# A nanobody against an Oerskovia jenensis lipoprotein

A leucine in a surface loop is the landmark of this site on the LppA family lipoprotein of Oerskovia jenensis. Nearby lie a histidine, two lysines and strands bearing both hydrophobic and acidic side chains.

Target sequence: MNTVFRRSVALVTGLLVAGLATGCATERSVDSMQDVKVVAEQGEELLAEVRTAIDQAVGPVTWDEMDASHFTETGEKVDGFRLARYTSANWVVQEPLIADPDRWTAALQATEATLQDHGYSTDTQILGTDKHAVVVWHDDTGRSIELGSSKATVLYFESGPQLGDPVDQ

Starting nanobody: QVQLVESGGGLVQAGGSLRLSCAASGSTFSTYDIGWYRQAPGKQRDFLAVISDEGDTNYADSVKGRFTISRDNAKNTAYLQMNSLKVEDTAVYYCAAIEFDYRIYYYWGQGTQVTVSS

Structure prediction before any mutation:
């Protein structure tokens, strides 16, 4: 859960910066990392596929692109590269799909089917209840897709740590 | 913005029980969903339980039947009752306030250590 939301927390008073803990000091081999810009492009293509799959499953919805995408340096350096992560914009449907359980189930199923075709696995995290929920899918490289619904429905991609700029630059 | 402080962690023998508290300040507690999570060294943060602003609950399969989440809006506090603790429950436990609006925001506490000894 180390996304754009965490910046809000760290900004505050969280000078105790859970942000450094991106918690996740999850050990990753540099051999499994890719250029973060390439990962960002792949993530955007995947988001577009997911939006299309949801549209087909729940009927026409309008997706607004909100909260501009960005890259963040993690502060780590590996094998001559700085590590970075990419966070997409929030893709927002201004209606709460979860308020109609059949539509919410269809959206979840369409998302999961699309992501399984791209190697996302069953380490899915399901957060929430039948009125407010967030579902997160991960692949084995640390990339994630999150779909949440309450007053609106929000979809976004996060790359996890990937290869950023060379250290000498 | 809401600020959260976890308490109630500590050392407990396997099979024992522990009750964690998540005290909120700085904002209206009753409007948030509250979640409990944990993170063991070298692992991702795992979801455990959530309670909505209306009291509906959901649990991770790994803790169903052993853990119970509750909230007391008058005291701005959520709780995680943990029973039948196992060594593998050893972790830092976090609560989060989850703001479901047009966007979803998470506000995390600092964590409290739970250590389960055999």

Numbering is sequential along each chain and follows no antibody scheme. At the start, binder Y37, F47 and Y106 surround that leucine, target L127. Binder D33 hydrogen-bonds to target H132, while CDR3 lays F100 and I104 against target V134. All structures and outcomes here come from a structural model and remain plausible predictions, untested by experiment.

## I98V + Y106W

Predicted affinity rises greatly with this CDR3 pair. Binder I98 has no steady target contact, whereas the smaller valine meets target L127 in a shifted pose. Tryptophan keeps the tyrosine's contact with target L127, extends to V134 and hydrogen-bonds to E146. An indole offers both a broad nonpolar face and an NH donor, which plausibly suits this mixed surface, although neither substitution is tested alone. Both are carried forward.

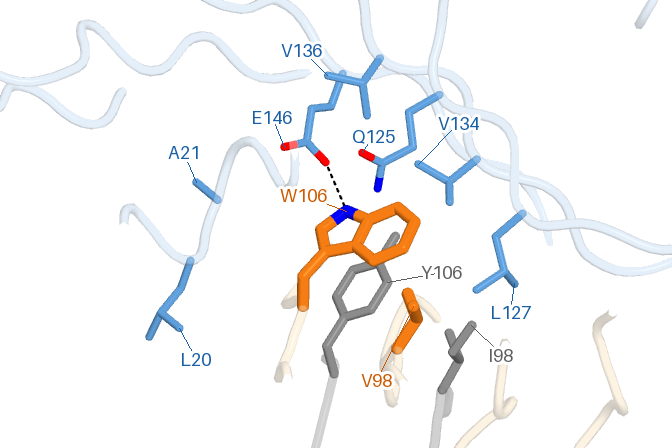
I98V + Y106W, with old side chains in gray, new ones in orange and target residues, including L127, V134 and E146, in blue. Each close-up shows one of several predicted models, with close polar atoms joined by dashes; the text goes by what most predictions agree on, which may be fewer bonds.

## V50I + D101S

This candidate is computed to be strongly unfavorable against the best design so far. In CDR2, isoleucine retains valine's contact with target G128 but loses L127. In CDR3, serine gives up the aspartate's salt bridge to target K151 and only grazes S150 and V154. Binder F100 also loses its backbone hydrogen bond to target S150. Either substitution could be responsible, and neither is kept.

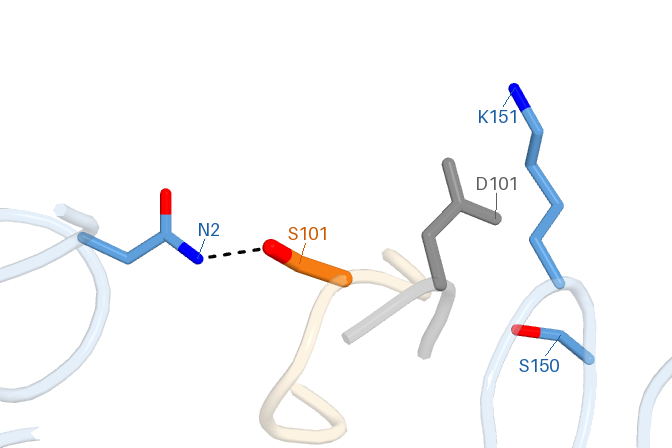
D101S beside target S150 and K151.

## N58W

Predicted binding is greatly reduced. Binder N58, in CDR2, hydrogen-bonds to the backbone of target G128, while tryptophan merely rests against that glycine and the pose moves. A small amide appears better matched to this exposed backbone than a bulky ring, and N58 stays.

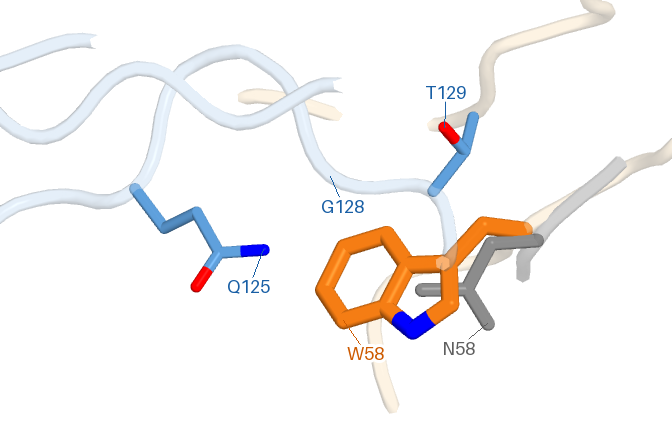
N58W with target Q125, G128 and T129.

## Y102I

This CDR3 substitution is predicted to be damaging and is dropped. Tyrosine lies against target A152, whereas isoleucine meets M66 and V92. The binder shifts, losing the backbone bond from its F100 to target S150, so the new hydrophobic contacts may come at the expense of the loop's placement.

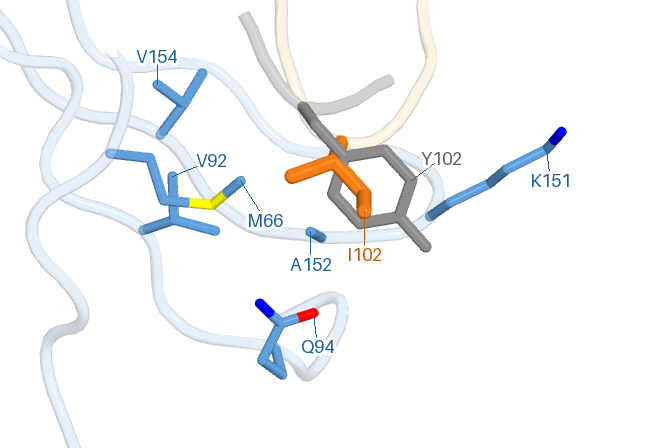
Y102I among target M66, V92 and A152.

## D33E

Predicted affinity falls sharply. Binder D33, in CDR1, touches and hydrogen-bonds to target H132. Glutamate preserves the charge but adds a methylene, and the model can no longer place the binder reliably. The acid's reach may therefore matter, though there are no dependable new contacts to confirm this. D33 remains.

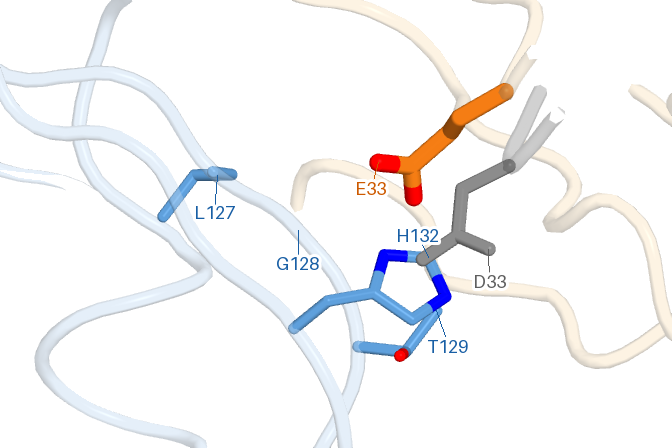
D33E near target L127, T129 and H132.

## D56E + D101I

The pair is predicted to be tolerated, with no clear gain. In CDR2, glutamate adds a hydrogen bond to target T129 and touches D130, whose like charge remains close. Isoleucine in CDR3 keeps contact with target K151 but cannot form the salt bridge. The effects may cancel or may both be small, and the best design so far stands.

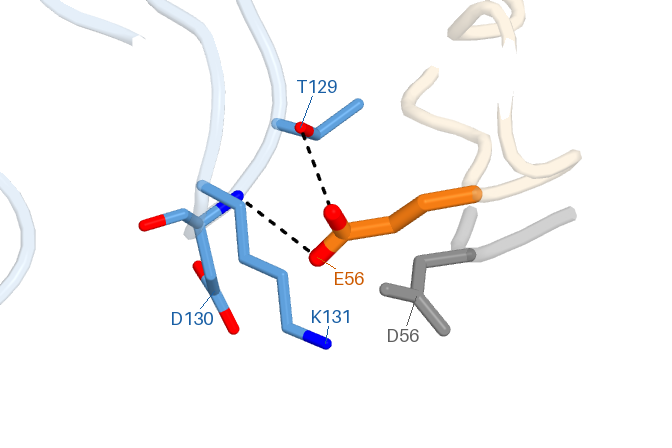
D56E alongside target T129, D130 and K131.

## Y102N

Predicted binding is reduced, so tyrosine stays. Asparagine exchanges target A152 for contact with M66 and a backbone hydrogen bond to N90. Meanwhile, binder F100 and D101 lose their bonds to target S150 and K151. Polar and nonpolar replacements both shift the pose, suggesting that the aromatic ring helps seat CDR3.

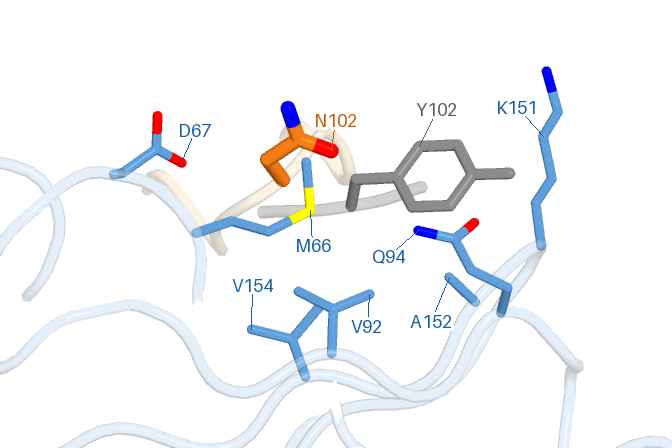
Y102N with target M66, K151 and A152.

## F100L

This CDR3 substitution is predicted to be advantageous and is carried forward. Leucine preserves phenylalanine's contacts with target H132, A133 and S150, including the backbone hydrogen bond. It trades target L127 and S149 for V134 and G148. A branched aliphatic side chain may fit against these strands more closely than a flat ring, particularly where glycine leaves room.

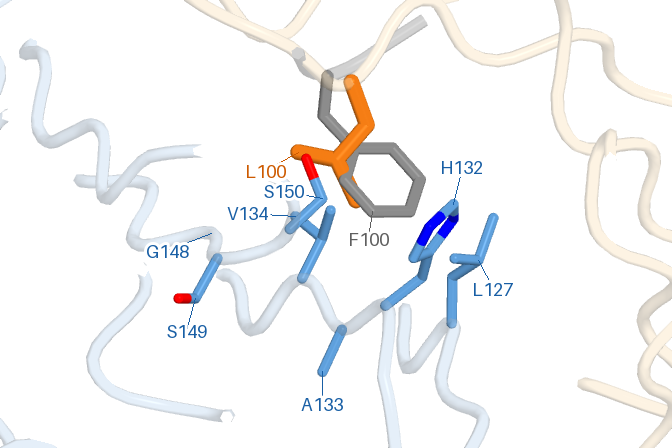
F100L amid target H132, V134, G148 and S150.

## Y105T

Predicted binding is improved, and threonine is retained. Neither residue at this CDR3 position makes steady contact with the target. The pose nevertheless shifts, and binder R103 regains a salt bridge to target D67 seen in the starting design. The benefit may be indirect, through loop conformation, since local contacts do not explain it.

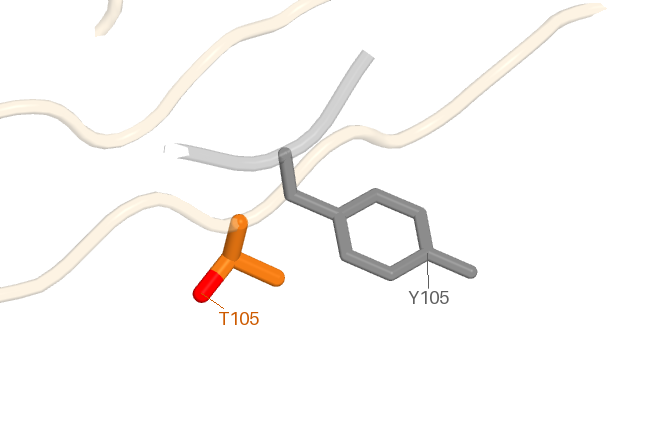
Y105T, with no target residue near enough to be drawn.

## L100G + Y102K

Together these substitutions are predicted to be severely damaging, and both are discarded. Glycine removes the side chain that meets target H132, V134 and G148, while lysine puts a flexible cation in place of the ring beside A152. No reliable pose emerges. Lost packing and a looser CDR3 are plausible causes, but the two changes cannot be separated.

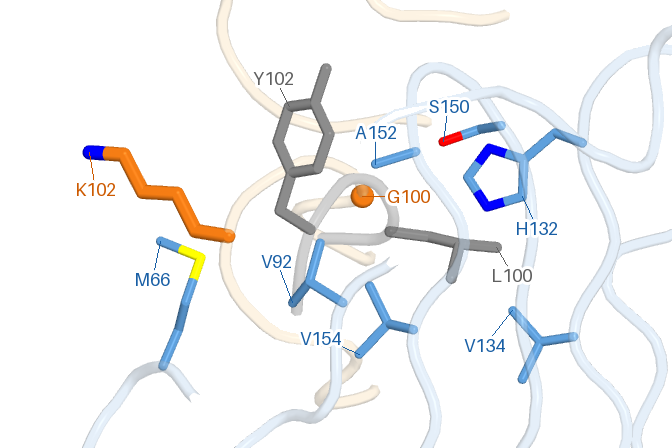
L100G + Y102K with target H132, V134, S150 and A152.

## D53Y + E54Q

Predicted affinity falls steeply with this CDR2 pair, which is not kept. The original acids only brush target H132 and K131. Tyrosine makes fuller contact with the histidine, glutamine finds no steady partner, and the pose shifts. Removing two negative charges near a lysine could be costly, although the contacts alone do not account for so large a loss.

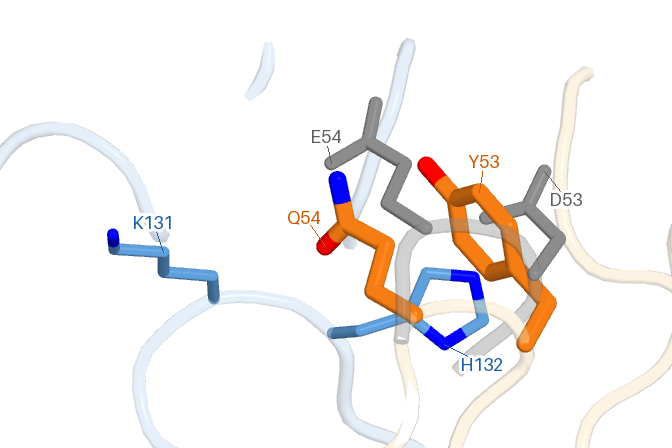
D53Y + E54Q beside target K131 and H132.

## I104N

This candidate is computed to be highly unfavorable. Binder I104 spans target V134, E146, V154 and Y156, of which asparagine retains only V154. Binder Y37 also loses its hydrogen bond to the backbone of target I126. A polar amide is probably a poor match for this largely nonpolar patch, and isoleucine stays.

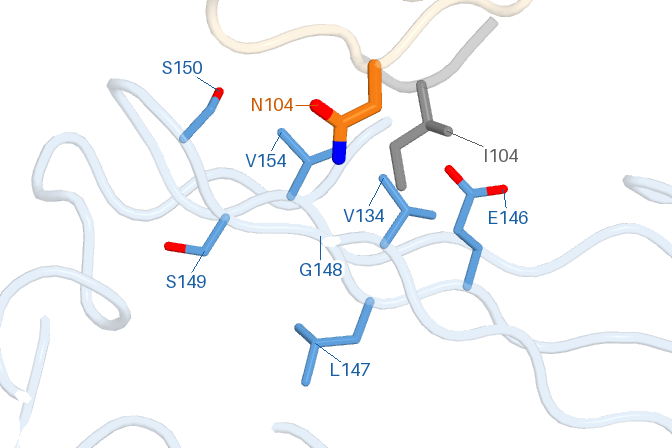
I104N with target V134, E146 and V154.

## V50I

On its own, V50I reduces predicted binding and is rejected. Isoleucine keeps valine's contacts with target L127 and T129 and adds G128. However, the pose moves, separating binder D33 from target L127 and binder D56 from target T129. The extra carbon may crowd the target loop, and could also have contributed to the loss with V50I + D101S.

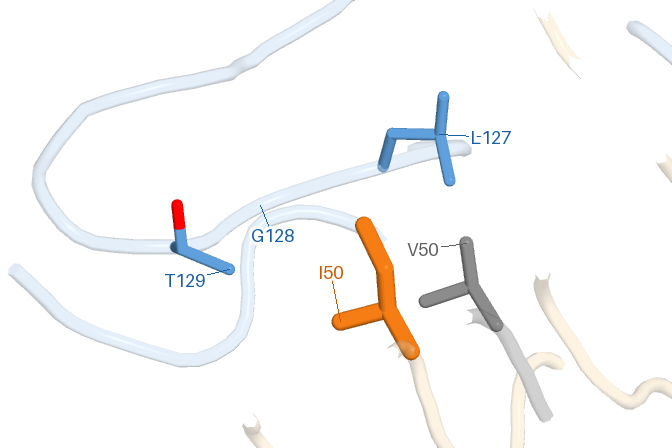
V50I against target L127, G128 and T129.

## D101W

Predicted binding is essentially unchanged. In the best design so far, D101 only skims the target, whereas tryptophan lies against target K151 and A152. The added contact brings no clear advantage, suggesting a permissive position, and aspartate is left in place.

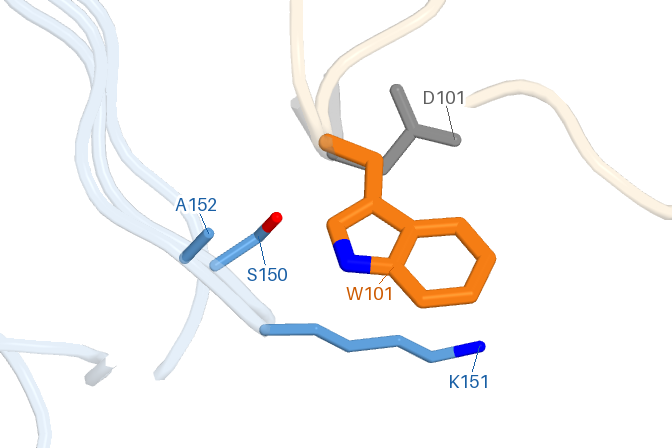
D101W near target S150, K151 and A152.

## I104L

A large fall in predicted affinity follows this exchange of isomers. Leucine keeps isoleucine's partners and adds target L147. Yet, as with I104N, binder Y37 loses its bond to target I126 and binder L100 leaves target G148. Side-chain shape thus seems to matter along with hydrophobicity, and I104 is retained.

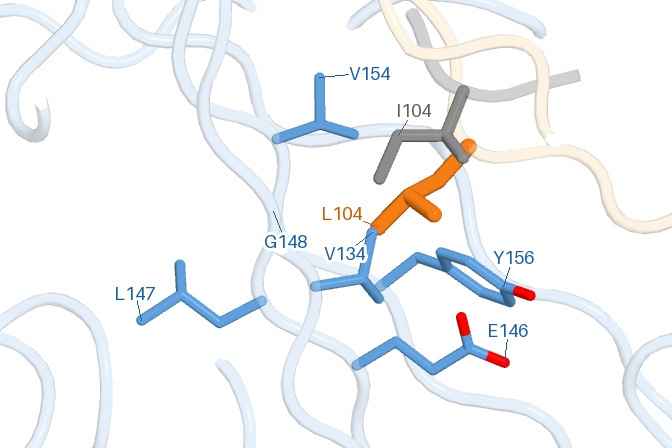
I104L among target V134, L147, V154 and Y156.

## W106F

The substitution is predicted to be very damaging and is not adopted. Phenylalanine still meets target V134, but exchanges Q125 for I126 in a shifted pose and cannot hydrogen-bond to E146. The starting tyrosine also lacks that bond, which supports the inference that the indole's size and donor placement suit this site.

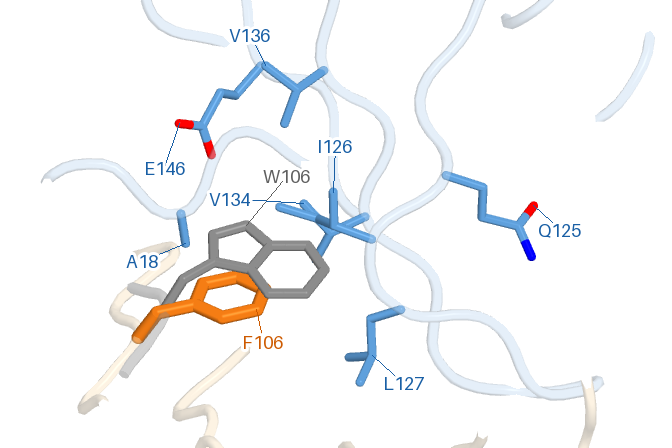
W106F with target Q125, I126, V134 and E146.

## I98V + F100L + Y105T + Y106W

The best design overall combines these four CDR3 substitutions. Its predicted binding is greatly improved over the start, and its interface is modelled with confidence.

Final nanobody: QVQLVESGGGLVQAGGSLRLSCAASGSTFSTYDIGWYRQAPGKQRDFLAVISDEGDTNYADSVKGRFTISRDNAKNTAYLQMNSLKVEDTAVYYCAAVELDYRITWYWGQGTQVTVSS

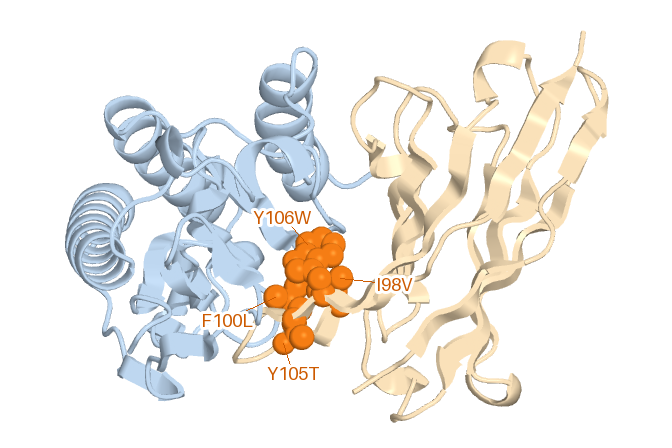
The whole final complex, with the target in pale blue, the binder in pale orange and side chains that differ from the start as orange spheres.

## What the target wants from a binder

The predictions favor a closely fitted hydrophobic CDR3 around target V134: leucine at binder position 100, β-branched isoleucine at 104, and tryptophan at 106, which also hydrogen-bonds to target E146. Compact valines at binder positions 50 and 98 meet target L127, though V98 is never tested alone. Tyrosine is preferred at binder position 102 and threonine at 105, the latter apparently for indirect reasons.

Around this core, the predictions favor short polar side chains, with binder D33 bonding to target H132 and binder N58 to the backbone of target G128. Binder position 101 appears to have more latitude. The changes to avoid are enlarging binder residues 33, 50 or 58, making 104 polar or altering its branching, and removing the indole at 106, along with the pairs D53Y + E54Q and L100G + Y102K. Added contact at one position tends not to improve predicted binding when it displaces contacts elsewhere.